# Fitting a nanobody to a BRK domain

How does a binder grip a surface that mixes oily side chains with charged ones? It must cover the first kind without leaving the second buried and unpartnered. That is the problem on our target, a BRK domain-containing protein from Cyanophyceae, where aromatic and aliphatic residues lie among several acids. The binder is a nanobody, with three variable loops, CDR1 to CDR3.

Target sequence: MTVVSIGVQGAYTWESYETNLQKLKDWLEQHPEYEVVGPPRRLFYNSPMTPESIKMSEVQIAIALNFPQSPLM

Starting nanobody: QVQLVESGGGLVQAGASLRLSCAASGSLLSSSYHPMGWYRQAPGKQRELVAAITSRGGITNYADSVKGRFTISRDRAKNMVYLQMNSLKPEDTAVYYCNFRMIDTYEFYPSWGQGTQVTVSS

The predicted pose of the binder on its target:
Amino acid sequence: MTVVSIGVQGAYTWESYETNLQKLKDWLEQHPEYEVVGPPRRLFYNSPMTPESIKMSEVQIAIALNFPQSPLM
Amino acid sequence: QVQLVESGGGLVQAGASLRLSCAASGSLLSSSYHPMGWYRQAPGKQRELVAAITSRGGITNYADSVKGRFTISRDRAKNMVYLQMNSLKPEDTAVYYCNFRMIDTYEFYPSWGQGTQVTVSS
Repeated sequence: MTVVSIGVQGAYTWESYETNLQKLKDWLEQHPEYEVVGPPRRLFYNSPMTPESIKMSEVQIAIALNFPQSPLM
Repeated sequence: QVQLVESGGGLVQAGASLRLSCAASGSLLSSSYHPMGWYRQAPGKQRELVAAITSRGGITNYADSVKGRFTISRDRAKNMVYLQMNSLKPEDTAVYYCNFRMIDTYEFYPSWGQGTQVTVSS
């Protein structure tokens, strides 16, 4: 499965998720050659006990390439 | 949910033009990301993307086989997407589908219309 993703440092807040999800949506707005094939999701890499300033996470959207038969420029 | 209705298909001769319309309705159209595209499927072939347009309407992409002949556009106020097809060829014969792929927070809402037949005779 192919994804577009963004790595995130900091607390696991709703605001952080929404902000970074919007960055991925904005990126996809510039890349109509990709189609979204699934819901957005969030991955958490650290335990709740990890200090907030160094917590790591990731936001992902599943994608597929719309024009796979045309690899040339 | 989003409902899609295609129109504008028909039988035409090679070299003619057609304009397809896709009307979208539903409660989720105000979402921040809802790109739309036109796909087509000829008998015995896989469905292929023909043209895509971004949610904001500023960026388009086309299959190589239709570049310079087809133009996708959208009217955001009316929730309409159009495909202007010029210089039609017999190989453009297919059922044309409008597609809408919306995502929100944790959800994915793909929508397809029933399709409109385009037949190009020589």

Nothing here is measured: structures and outcomes alike come from a structure prediction model. Numbering is sequential along each chain, following no antibody scheme. A script chooses the edits, always in the binder, and each round is compared with the parent sequence, the best design so far. The starting design has no reliable pose, so we begin without known contacts.

## Round 1

S32P stiffens CDR1, and Y106I removes a CDR3 ring. How would you characterise the outcome?

Result: Predicted binding is impaired. With neither design placed reliably, contacts cannot say why.

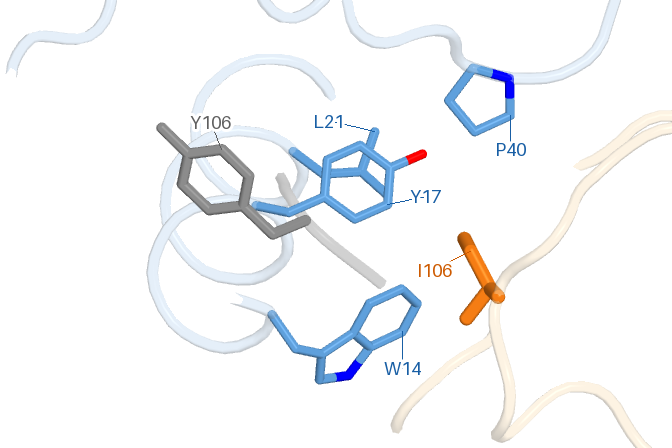
Y106I near target W14, Y17, L21 and P40, with the old binder overlaid on the new pose (old side chain gray, new orange, target blue). Throughout, dashed lines are the polar contacts of just the one model drawn; only those that persist from model to model count as bonds in the text.

## Round 2

I103Q and Y106M both alter CDR3. If our budget covers only improvements, does this pair qualify?

Result: It doesn't; predicted binding goes down. Both poses are uncertain, so the parent sequence stays.

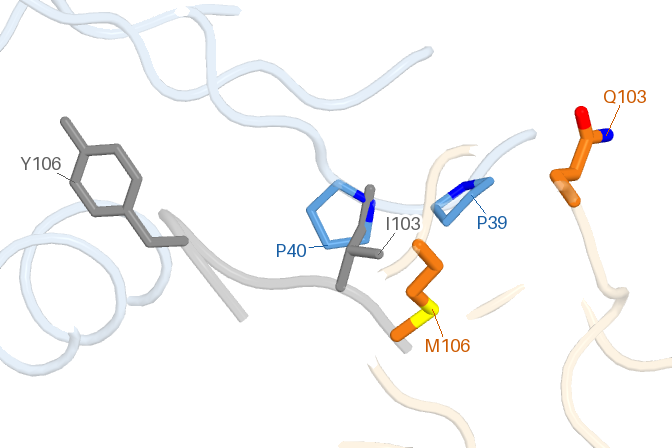
I103Q and Y106M, overlaid near target P39 and P40.

## Round 3

S55P removes a CDR2 hydroxyl, and D104N a CDR3 charge. Does the binder hold more or less avidly?

Result: Less avidly, the model suggests, though it offers no dependable pose to explain this.

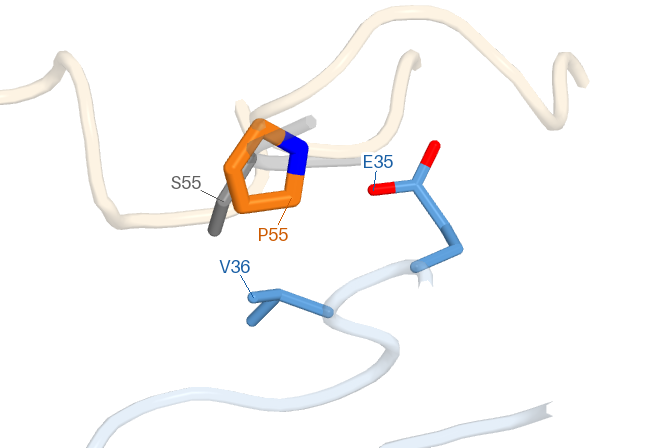
S55P, overlaid near target E35 and V36.

## Round 4

A52E and R56V make CDR2 more negative. Can you tell whether this variant binds less or more avidly than the parent sequence?

Result: Less avidly, by prediction. The acidic site might repel it, but without a pose that is a guess.

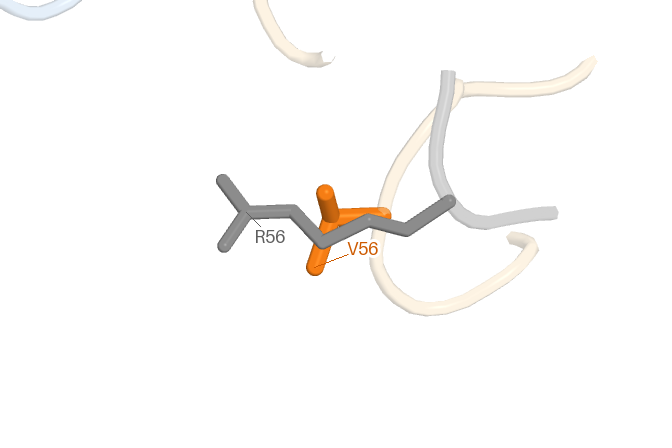
R56V, overlaid, with no target residue near enough to draw.

## Round 5

N61F adds a ring to CDR2, while I103Q and F108Y make CDR3 more polar. Do they reduce the hold?

Result: Yes, the predicted hold is reduced. The binder's placement remains unresolved.

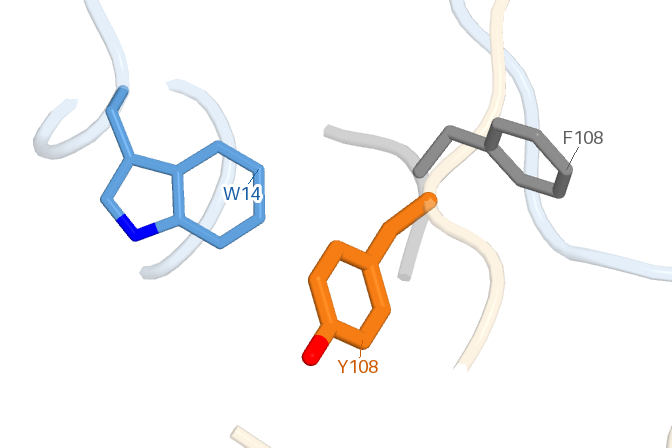
F108Y, overlaid near target W14.

## Round 6

Y33A strips a ring from CDR1, and S55Y adds one to CDR2. What is the outcome?

Result: Modelled binding is impaired, with no trustworthy contacts to interpret.

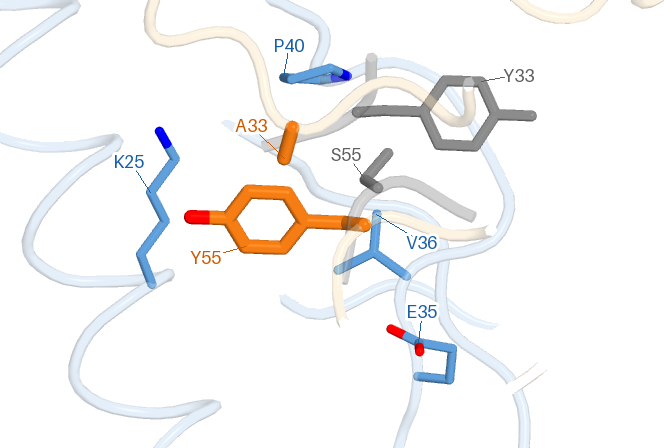
Y33A and S55Y, overlaid near target K25, E35, V36 and P40.

## Round 7

R56N and N61P change CDR2, alongside F108Y in CDR3. Are they worth our budget?

Result: No; expected binding goes down. The pose is still doubtful, and no single edit can be blamed.

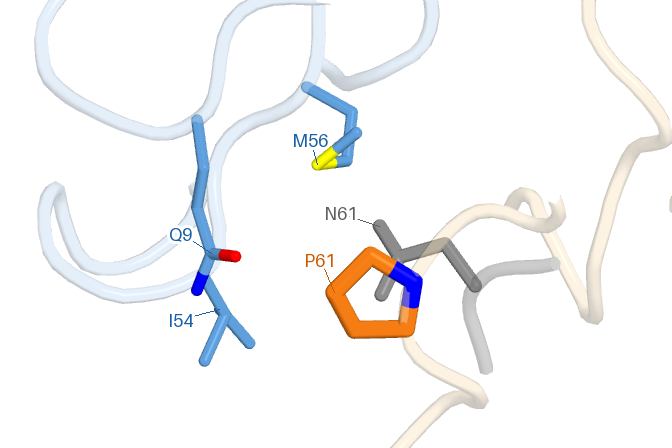
N61P, overlaid near target Q9, I54 and M56.

## Round 8

Y33W enlarges a CDR1 ring, and Y106I removes one from CDR3. Is binding more or less avid?

Result: Less avid, it seems from the prediction, which again finds no convincing pose.

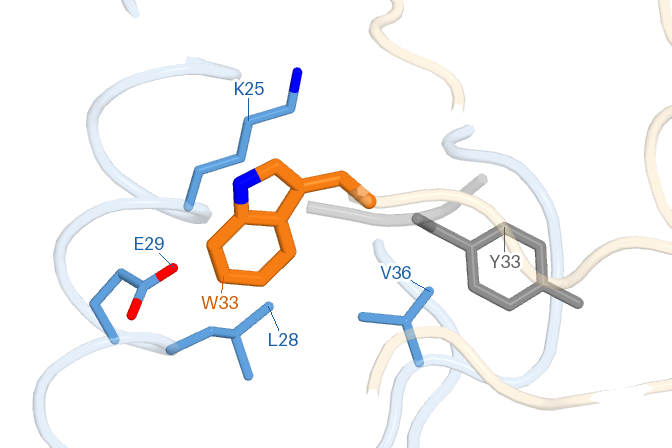
Y33W, overlaid near target K25, L28, E29 and V36.

## Round 9

S31G frees the CDR1 backbone, and E107T removes a CDR3 acid. Does this variant bind less or more avidly than the parent sequence?

Result: More avidly, the model predicts, and a credible pose emerges. G31 makes no consistent contact, and T107 only grazes target P39 and P40. Those contacts explain little, though shedding a negative charge may ease approach to an acidic surface. Both edits are carried forward.

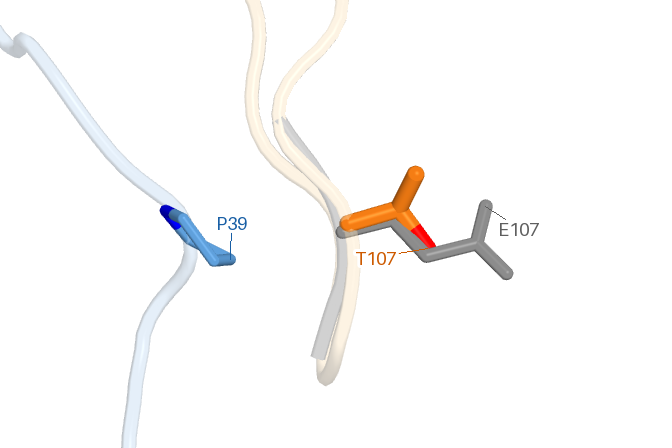
E107T beside target P39.

## Round 10

Consider G57S, I59A and T105Y. In CDR2, G57 makes a backbone hydrogen bond to target E29, and I59 rests against target Q30 and P32. In CDR3, T105 lies on target W14, Y17 and L21, with a backbone hydrogen bond to Y17. Do these edits reduce the hold?

Result: Yes, the predicted hold falls sharply, and the pose is lost. Alanine may leave a gap, or serine may strain the loop, but the causes are entangled. The parent sequence stays.

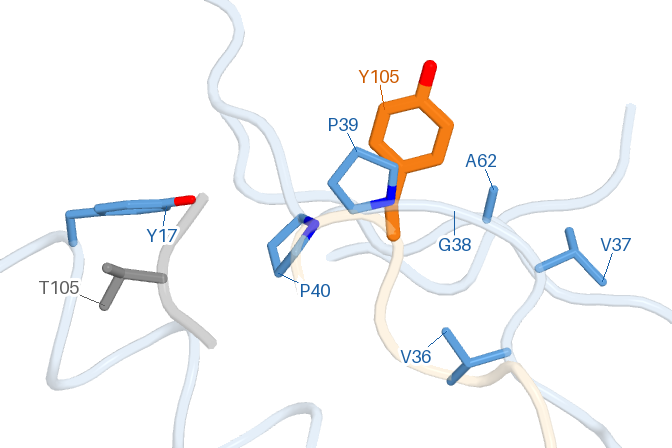
T105Y laid onto the earlier pose, near target Y17, V36, P39 and P40.

## Round 11

P35R replaces a CDR1 proline that touches target E35, and G57S alters the glycine bonded to target E29. How would you characterise the outcome?

Result: Predicted binding is greatly impaired, with no reliable pose. G57S is common to this round and the previous one; perhaps the loop needs a backbone shape that glycine adopts most easily.

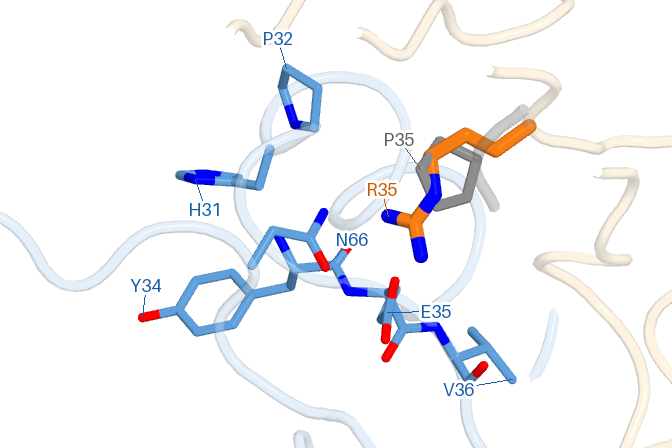
P35R laid onto the earlier pose, near target P32, Y34, E35 and N66.

## Round 12

P35G removes the ring against target E35, and T107I replaces the threonine brushing target P39 and P40. Does this pair qualify as an improvement?

Result: It doesn't; computed binding drops steeply, and the pose dissolves. Glycine may offer too little surface at position 35, although isoleucine could also be responsible. Neither is kept.

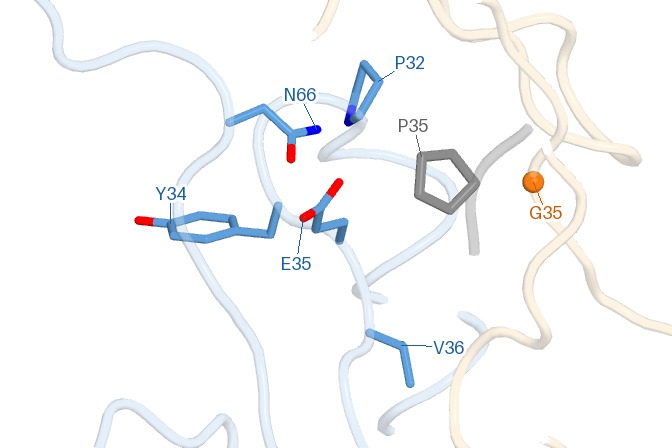
P35G laid onto the earlier pose, near target Y34, E35 and V36.

## Round 13

Now take P35R, T105Y and P110D. P35 touches target E35, T105 covers target W14, Y17 and L21, and P110 in CDR3 has no lasting contact. Is binding more or less avid?

Result: More avid, the model suggests. R35 still lies against target E35 and adds a hydrogen bond to target N66. Y105 keeps threonine's contacts and also packs against and hydrogen-bonds to target E18. D110 makes no lasting contact. Binder Y33 settles onto target K25, L28 and E29, while binder H34 lets go of target L28 and V36.

Tyrosine plausibly suits this helix by pairing an oily ring with a hydroxyl for the nearby acid, though no edit is isolated. All three are carried forward. Since P35R and T105Y are tolerated here, G57S becomes the likelier culprit in rounds 10 and 11.

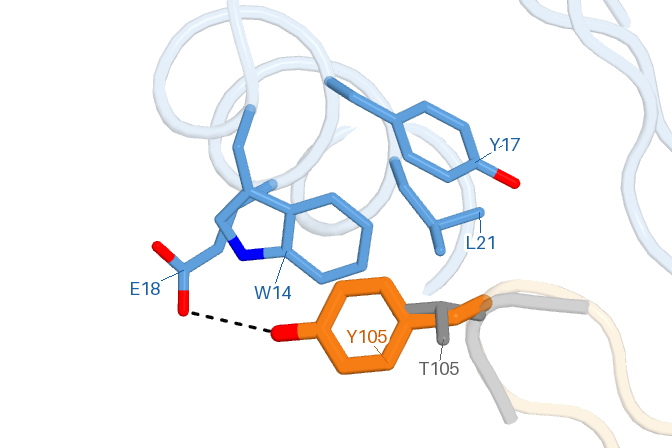
T105Y against target W14, Y17, E18 and L21.

## Round 14

Next come R35K, T54D and R56S. R35 contacts target E35 and N66. In CDR2, T54 hydrogen-bonds to the side chain and backbone of target E29 and touches target P32, while R56 forms salt bridges with target D26 and E29. Is this variant less or more avid than the parent sequence?

Result: Far less avid in the prediction, with no dependable pose. Placing an acid beside target E29 while removing a neighbouring positive charge probably creates repulsion. The parent sequence stays.

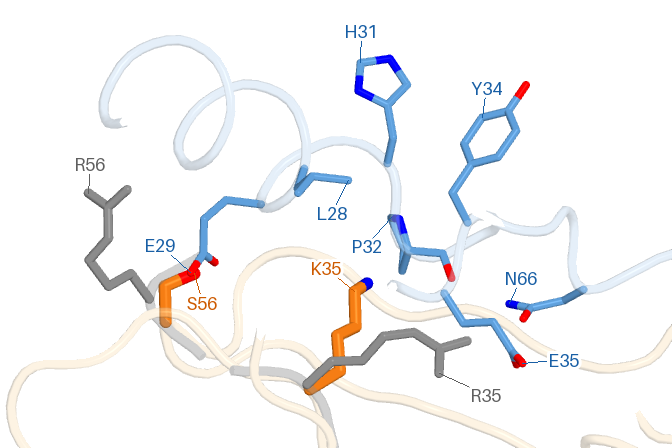
R35K and R56S laid onto the earlier pose, near target E29, P32, E35 and N66.

## Round 15

H34I replaces a CDR1 residue that just grazes target E29, and M102E a CDR3 residue with no persistent contact. Do they reduce the hold?

Result: No, the predicted hold becomes firmer. The edited positions touch no more than before, but binder Y33 gains a hydrogen bond to the backbone of target L28, and binder R35 now packs on target Y34 and bonds to its backbone. Hydrogen bonds from binder S55 to target E29 and binder N61 to target N66 disappear. The benefit may be indirect, through loop shape. Both edits are carried forward.

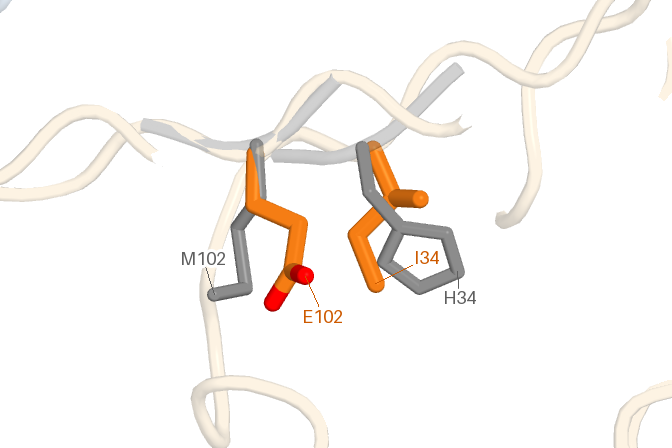
H34I and M102E, with no target residue near enough to draw.

## Round 16

Consider G31N and R56K. G31 now makes a backbone hydrogen bond to target K25. R56 bridges target D26 and E29, also meeting E29 through packing and a backbone bond. What is the outcome?

Result: Predicted binding is essentially unchanged. N31 keeps its backbone bond, and K56 keeps the backbone bond and packing but loses both salt bridges. Those bridges may contribute little, as is common near water, unless N31 compensates. The parent sequence stays.

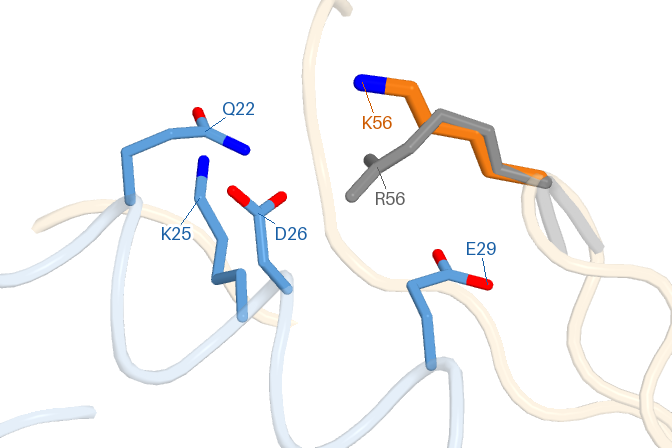
R56K near target Q22, K25, D26 and E29.

## Round 17

Take Y33H and Y106W. Y33 spans target K25, L28, E29 and V36 and bonds to the L28 backbone, while Y106 rests on target W14 and Y17. Do they earn a place in our budget?

Result: They don't; predicted binding falls a long way. H33 only brushes target E29, while W106 keeps its contacts and adds target R42. Binder I34 moves onto target K25, L28 and E29, but binder R101 and I103 stop packing on target V36, and binder R35 on target Y34. Histidine is probably too small and polar to replace tyrosine here, though tryptophan may share the blame.

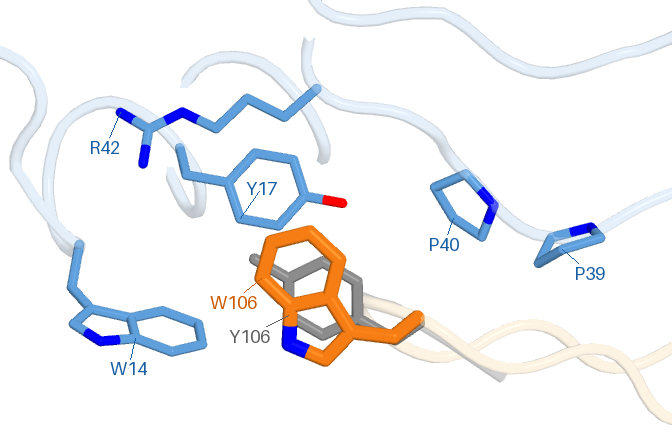
Y106W near target W14, Y17, P39, P40 and R42.

## What this target wants

The best design comes from round 15 and carries S31G, H34I, P35R, M102E, T105Y, E107T and P110D. It has a confidently modelled interface and far better predicted binding than the start.

Final nanobody: QVQLVESGGGLVQAGASLRLSCAASGSLLSGSYIRMGWYRQAPGKQRELVAAITSRGGITNYADSVKGRFTISRDRAKNMVYLQMNSLKPEDTAVYYCNFREIDYYTFYDSWGQGTQVTVSS

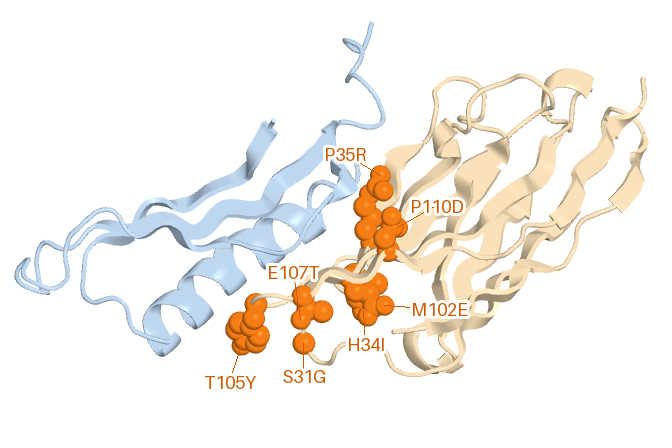
The final complex, target pale blue and binder pale orange, with side chains that differ from the start as orange spheres.

The predictions favor aromatic and aliphatic side chains over the target's nonpolar surface. Binder Y33 covers target K25, L28, E29 and V36, and binder Y105 and Y106 cover target W14 and Y17. Binder I103 and F108 lie along target V36 to P40, and binder I59 meets target P32.

Around the acids, they favor hydrogen-bond donors and positive charge. Binder T54, R56 and G57 surround target E29, with lysine apparently tolerated at 56. Binder R101 and framework Y39 engage target E35, while binder R35 bonds to the nearby target backbone. Binder D104 supplies the opposite charge for target K25.

Because every edit comes with others, the warnings are inferences. The predictions argue against giving up glycine at binder position 57, shrinking the ring at 33, leaving 35 without a side chain, or putting an acid at 54, beside target E29.